Interviewer: The site mixes exposed leucines and a tyrosine with charged side chains across strands and loops, so a binder must cover greasy surface while satisfying polar neighbours. The target is a PRC-barrel domain-containing protein from Methanobacteriales.

Target sequence: MLVSEVLGKKVLDKNALEVGKVSDMDIDLEKGMINSVIISKGELSLKPQTFIVNINEIQKVGDYILISIAAEEVEETSKTPKKEPTKLSLGKEE

Starting nanobody: QVQLQESGGGLVQAGGSLRLSCAASGNISSDTVMGWYRQAPGKEREFVAAILGPSETYYADSVKGRFTISRDNAKNTVYLQMNSLKPEDTAVYYCASDGGRYWGQGTQVTVSS

Computed backbone of the complex, before any changes:
Amino acid sequence: MLVSEVLGKKVLDKNALEVGKVSDMDIDLEKGMINSVIISKGELSLKPQTFIVNINEIQKVGDYILISIAAEEVEETSKTPKKEPTKLSLGKEE
Amino acid sequence: QVQLQESGGGLVQAGGSLRLSCAASGNISSDTVMGWYRQAPGKEREFVAAILGPSETYYADSVKGRFTISRDNAKNTVYLQMNSLKPEDTAVYYCASDGGRYWGQGTQVTVSS
């Protein structure tokens, strides 16, 4: 399976609820390993959220990626600001 | 735009059976993930069962062996067959589609001891 085929796949938590879509992968080329998958949510909003899922939390890969943990257990990456520190990380607003 | 309508809830004695239906209106793919969730008063909503694509199914541990999810794509309907019901299964049951993008209004299931 190519990385281009994994990017954009919907990620479902252990309860089959959408966490987001695959936006990136953290790899270690020296060790030949994939460490984690990066998930984005709310890409149509002004402030998308980004999460990290360790590769060992992936339960199945098909048309969807199913993970073995609940969405509220997925670690958000917002602790490290982007290169534009003036933007705020906000949850979905109605 | 998808609307979901649950039916088949009611009052049943422990050990009994019920079959819930979730009828979808609007354009949904036969490969859309569909799921059943439940919420008892004062508790968080919890996962019950899901069908991923045409035939792959997943169940919460608390219902494995007792509940069966199935779909009839010709009718745009998902079913939850609930057997060996327990008082702990008492809740409002919700149907959701597309990973929680669309939710039904819920149907009450009450299991008396």
């Amino acid at each position: 399976m190519l990385v281009s085929e994994v990017l954009g796949k919907k990620v479902l938590d252990k309860n089959a609820l959408e966490v987001g879509k695959v936006s990136d992968m953290d790899i270690d080329l020296e060790k030949g390993m994939i460490n984690s998958v990066i998930i984005s949510k709310g890409e149509l909003s002004l402030k998308p959220q980004t999460f990290i899922v360790n590769i060992n939390e992936i339960q199945k890969v098909g048309d969807y990626i199913l993970i073995s943990i609940a969405a509220e257990e997925v670690e958000e990456t917002s602790k490290t600001p982007k290169k534009e520190p003036t933007k705020l990380s906000l949850g979905k607003e109605e | 735009q998808v609307q979901l309508q649950e039916s088949g809830g009611g009052l049943v004695q422990a050990g009994g059976s019920l079959r819930l239906s979730c009828a979808a209106s609007g354009n949904i793919s036969s490969d859309t993930v569909m799921g059943w969730y439940r919420q008892a008063p004062g508790k968080e909503r919890e996962f019950v069962a899901a069908i991923l694509g045409p035939s792959e199914t997943y169940y919460a541990d608390s219902v494995k062996g007792r509940f069966t999810i199935s779909r009839d794509n010709a009718k745009n309907t998902v079913y939850l067959q609930m057997n060996s019901l327990k008082p702990e299964d008492t809740a409002v049951y919700y149907c959701a589609s597309d990973g929680g993008r669309y939710w039904g209004q819920g149907t009450q299931v009450t299991v008396s001891s």

Designer: Every structure and binding effect here is computed, not measured. Numbering is sequential along each chain, without an antibody scheme, and residues are the binder's unless marked as the target's. Each design is compared with the best so far, the reference.

Interviewer: In CDR3, D98 forms a salt bridge with target K10, and G99 a backbone-to-backbone hydrogen bond with target E18. How do D98F and G99V affect the bound state?

Designer: It is predicted to be greatly destabilised, with no reliable pose. Lost charge pairing or crowding by valine could be responsible.

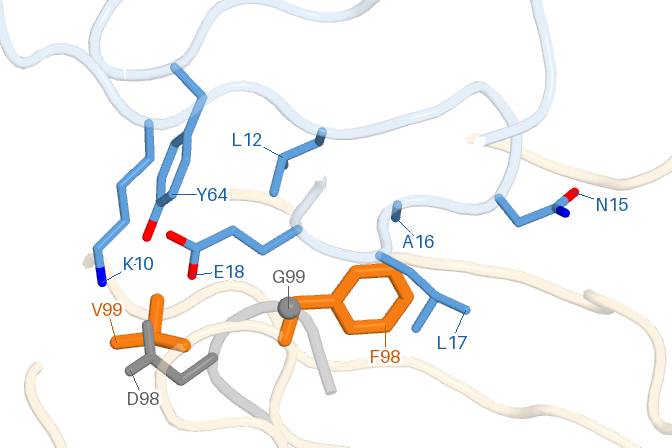
D98F and G99V overlaid on the reference pose, with old side chains gray, new ones orange and target residues, including K10 and E18, blue. These views use one predicted model apiece and draw its polar contacts as dashes; the description keeps to bonds found in a majority of the models.

Interviewer: What happens with G99S, at that same backbone bond, and R101K, where arginine has no steady target contact?

Designer: Predicted binding is roughly unchanged, so the reference stays. S99 keeps the bond and rests against target E18, while K101 finds no lasting partner. Y58 gains a hydrogen bond to target K14's backbone, but W103 loses target L17, perhaps cancelling the gains.

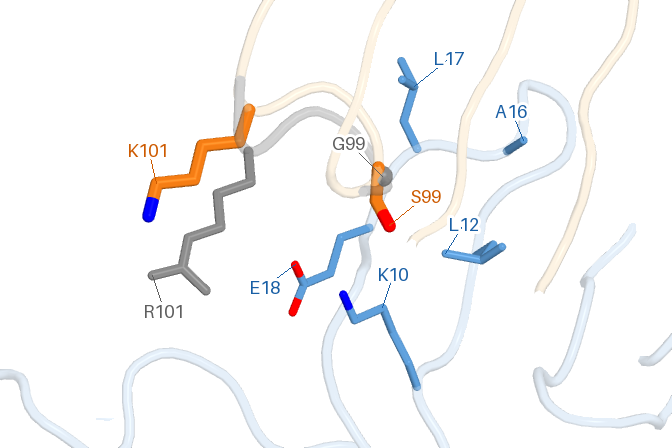
G99S and R101K with target L17 and E18.

Interviewer: L52 in CDR2 lies against target L12, and G100 grazes target L17. Do L52A and G100K make binding tighter or looser?

Designer: Far looser, in the prediction, and the binder cannot be placed confidently. Alanine may give up hydrophobic cover, or lysine may strain a loop that needs glycine.

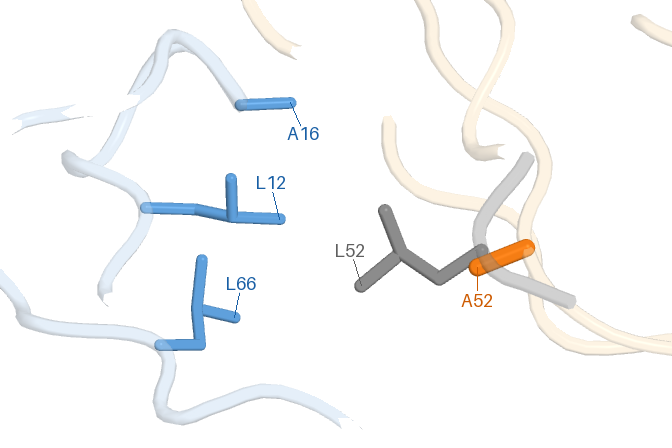
L52A overlaid on the reference pose, with target L12, A16 and L66.

Interviewer: D31 in CDR1 brushes target Y64, and G99 holds target E18's backbone. What do D31H and G99A do to the bound state?

Designer: It is predicted to be stabilised, and this design becomes the reference. H31's backbone hydrogen-bonds to target Y64. A99 keeps its backbone bond and nestles against target L17 and E18, while Y58 meets target K14 and bonds to its backbone. The added methyl plausibly fills a small gap, though either swap could supply the gain.

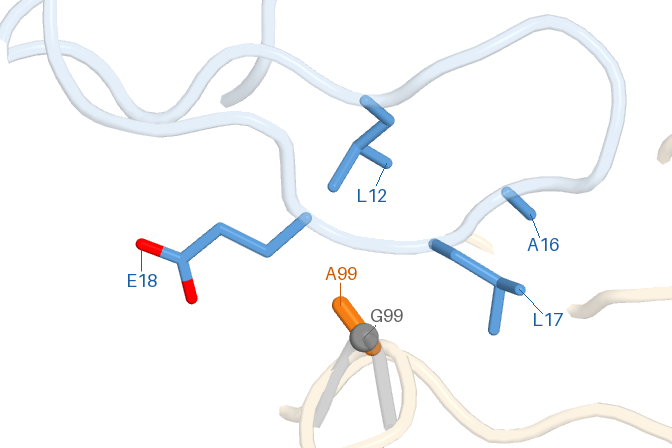
G99A with target L17 and E18.

Interviewer: L52 now only skims target L12, A16 and Y64, and T57 has no steady contact. What happens with L52F and T57Y?

Designer: Predicted binding weakens. F52 presses on target L12 and A16 and Y57 stays unengaged, but D98 loses its bridge to target K10. The larger ring at 52 may nudge the binder out of register.

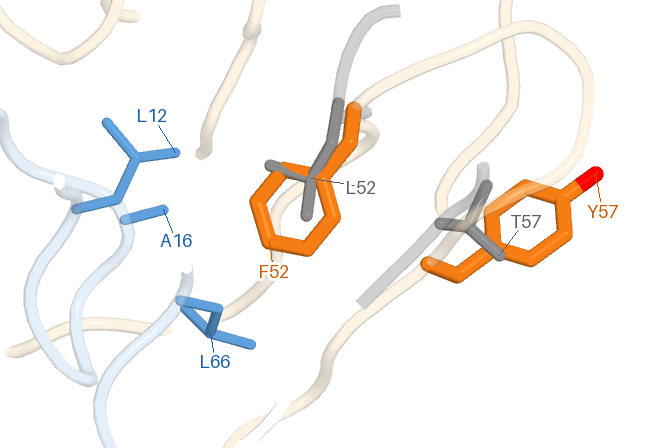
L52F and T57Y with target L12, A16 and L66.

Interviewer: H31 bonds through its backbone to target Y64, and D98 pairs with target K10. Tighter or looser with H31T and D98W?

Designer: Much looser, as modelled, with no dependable pose. Tryptophan cannot replace the charge, which makes it the likelier cause.

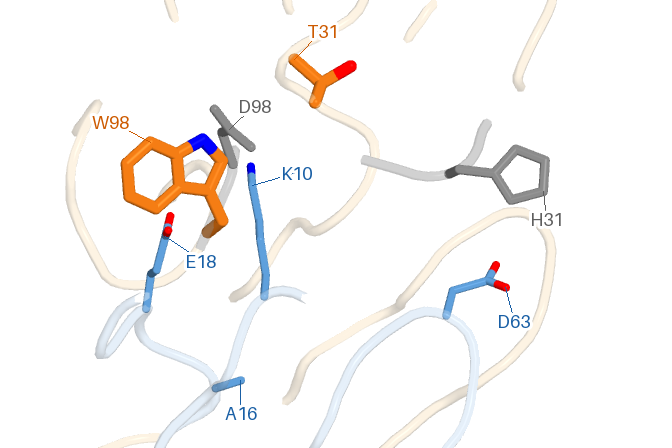
H31T and D98W overlaid on the reference pose, with target K10, E18 and D63.

Interviewer: Y58 touches target K14 and L66 and bonds to that lysine's backbone, while A99 sits against target L17 and E18. How does the bound state respond to Y58F and A99S?

Designer: The modelled complex is destabilised. F58 lacks the bonding hydroxyl and merely brushes target Q59. S99 keeps its hold on target E18 but loses target L17. Both losses may contribute.

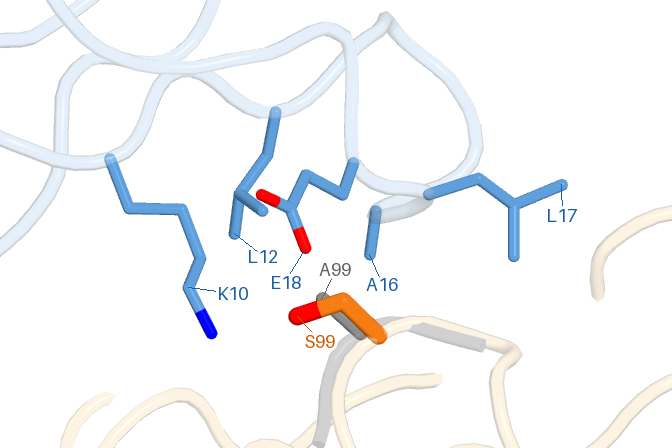
A99S with target L17 and E18.

Interviewer: V33 in CDR1 covers target L12 and Y64, and G100 grazes target L17. What happens with V33T and G100R?

Designer: Predicted binding gets far weaker, and no clear pose emerges. A hydroxyl may suit that greasy patch poorly, or arginine may distort CDR3.

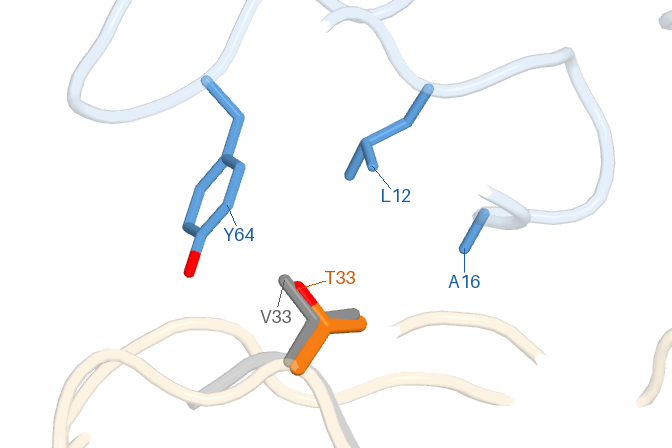
V33T overlaid on the reference pose, with target L12, A16 and Y64.

Interviewer: T32 just reaches target Y64, and A50 just reaches target A16. Do T32E and A50I tighten or loosen binding?

Designer: They are predicted to loosen it greatly, leaving the placement uncertain. Such faint original contacts explain little, though isoleucine may lack room.

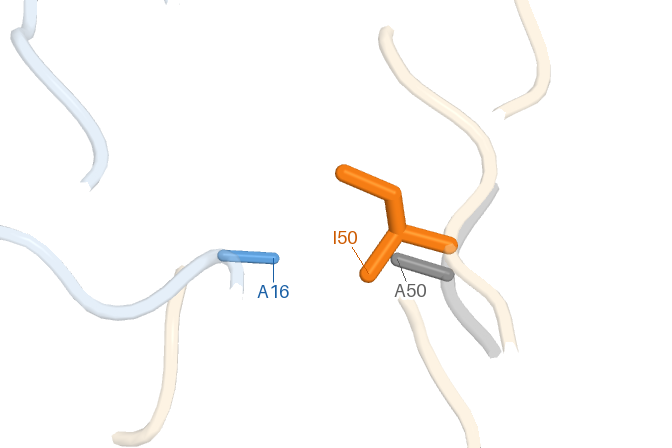
A50I with target A16.

Interviewer: Y58 engages target K14 and L66, and D98 target K10. What is the impact of Y58F with D98W on the bound state?

Designer: The computed complex is strongly destabilised, without a credible pose. The earlier design containing F58 retains one, so suspicion falls mainly on D98W.

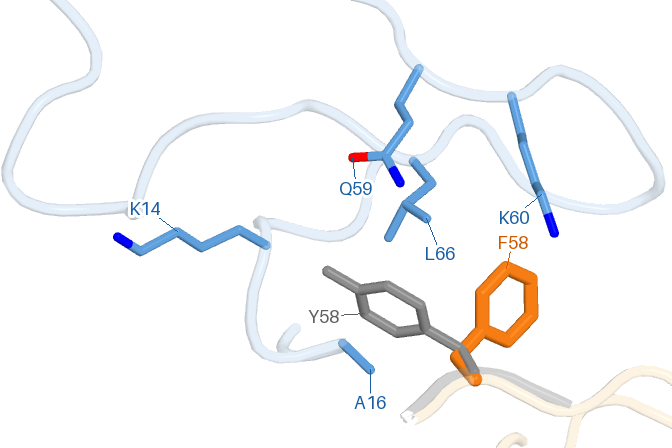
Y58F overlaid on the reference pose, with target K14, Q59 and L66.

Interviewer: A99 contacts target L17 and E18, and G100 skims that leucine. What happens with A99G and G100K?

Designer: Expected binding drops sharply, and the pose is unresolved. The starting design tolerates G99, which implicates G100K.

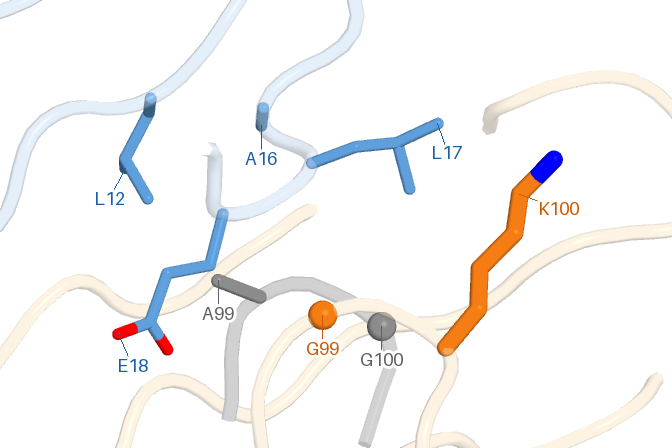
A99G and G100K with target L17 and E18.

Interviewer: D98 bridges to target K10, beside A99 on target L17 and E18. Tighter or looser with D98Y and A99V?

Designer: Far looser, by prediction, with no trustworthy arrangement. Again an aromatic ring replaces the charge and a branched residue enters position 99, so their effects cannot be separated.

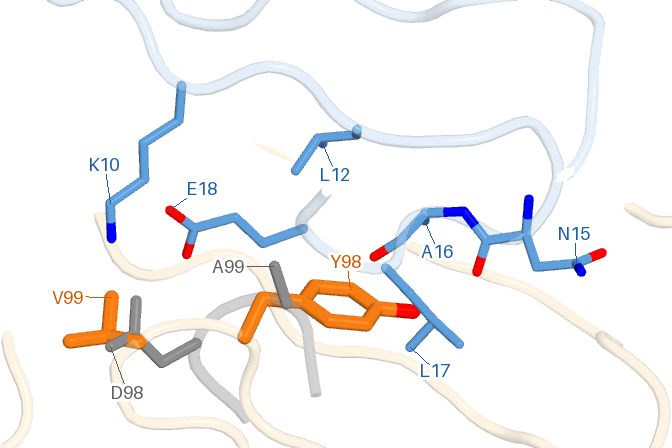
D98Y and A99V overlaid on the reference pose, with target K10, L17 and E18.

Interviewer: With D98 intact, how do A99V and G100N, where the loop meets target L17 and E18, affect the bound state?

Designer: It is predicted to be heavily destabilised, with no settled pose. Larger side chains may prevent the close approach that backbone pairing requires.

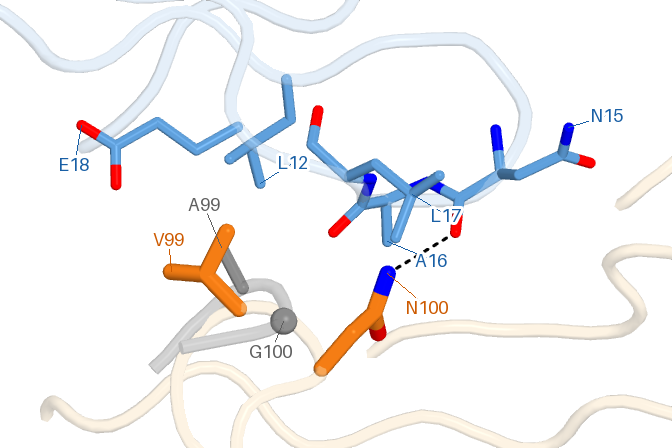
A99V and G100N with target A16, L17 and E18.

Interviewer: L52 lightly contacts target L12, A16 and Y64, as G100 does target L17. What happens with L52A and G100R?

Designer: Modelled binding gets much weaker, and no placement is convincing. That matches every other design replacing G100, so the cost of L52A itself is unknown.

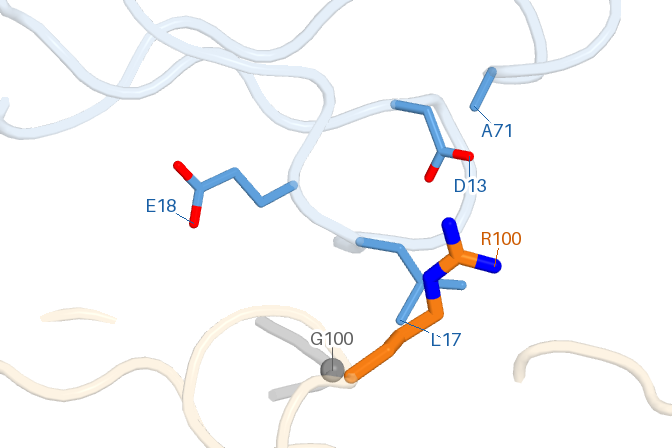
G100R overlaid on the reference pose, with target D13, L17 and E18.

Interviewer: V33 rests on target L12 and Y64, and E56 in CDR2 forms a salt bridge with target K60. Tighter or looser with V33I and E56D?

Designer: Tighter, in the prediction, and this design becomes the reference. I33 lies against target L12. D56 keeps the bridge and adds packing and a hydrogen bond with target Y64, while Y58 gains target A16. The shorter acid may fit more snugly, and isoleucine may cover the leucine better.

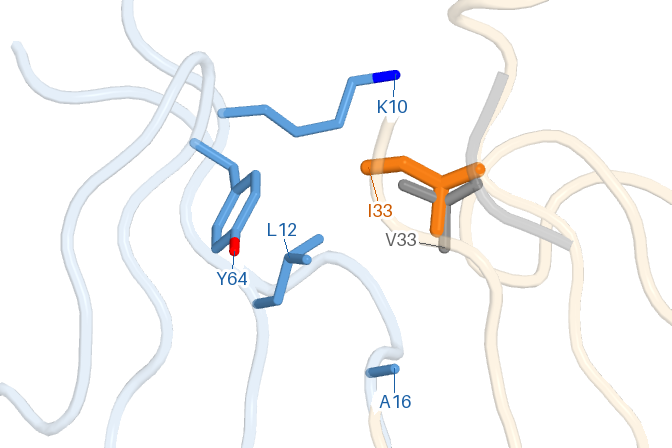
V33I with target L12, A16 and Y64.

Interviewer: I33 touches target L12, and S55 has no steady contact. How do I33V and S55D affect the bound state?

Designer: It is predicted to be destabilised. V33 still touches target L12 and D55 finds no lasting partner, so the contacts do not explain it. The missing methyl or the added charge could matter.

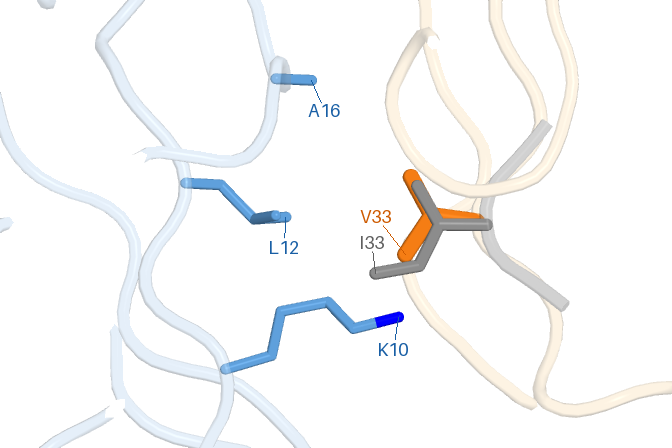
I33V with target K10, L12 and A16.

Interviewer: Which design comes out best overall?

Designer: The one carrying D31H, V33I, E56D and G99A. It is predicted to bind far better than the start, with moderate confidence in its interface.

Its sequence: QVQLQESGGGLVQAGGSLRLSCAASGNISSHTIMGWYRQAPGKEREFVAAILGPSDTYYADSVKGRFTISRDNAKNTVYLQMNSLKPEDTAVYYCASDAGRYWGQGTQVTVSS

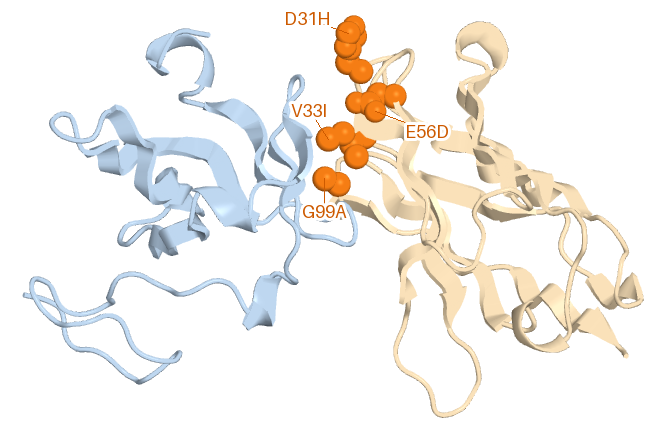
The whole final complex, target pale blue and binder pale orange, with side chains that differ from the start as orange spheres.

Interviewer: What does this target want from a binder?

Designer: The predictions favour hydrophobic cover for the target's leucines and acids for two of its lysines. Aliphatic I33 covers target L12, and L52 meets target Y64. D98 pairs with target K10, while the short acid D56 serves target K60 and Y64. Framework aromatics, unchanged throughout, add further cover: Y37 and F47 on target N15, and Y37 and W103 on target L17.

They also favour hydrogen bonds to the target's backbone, from Y58 to target K14, Y37 to target N15, and a small residue at 99, preferably alanine, to target E18.

They argue for keeping G100 and avoiding aromatics at 98, valine at 99, and phenylalanine at 52 or 58. Because the swaps all come in pairs, each single-position preference remains an inference.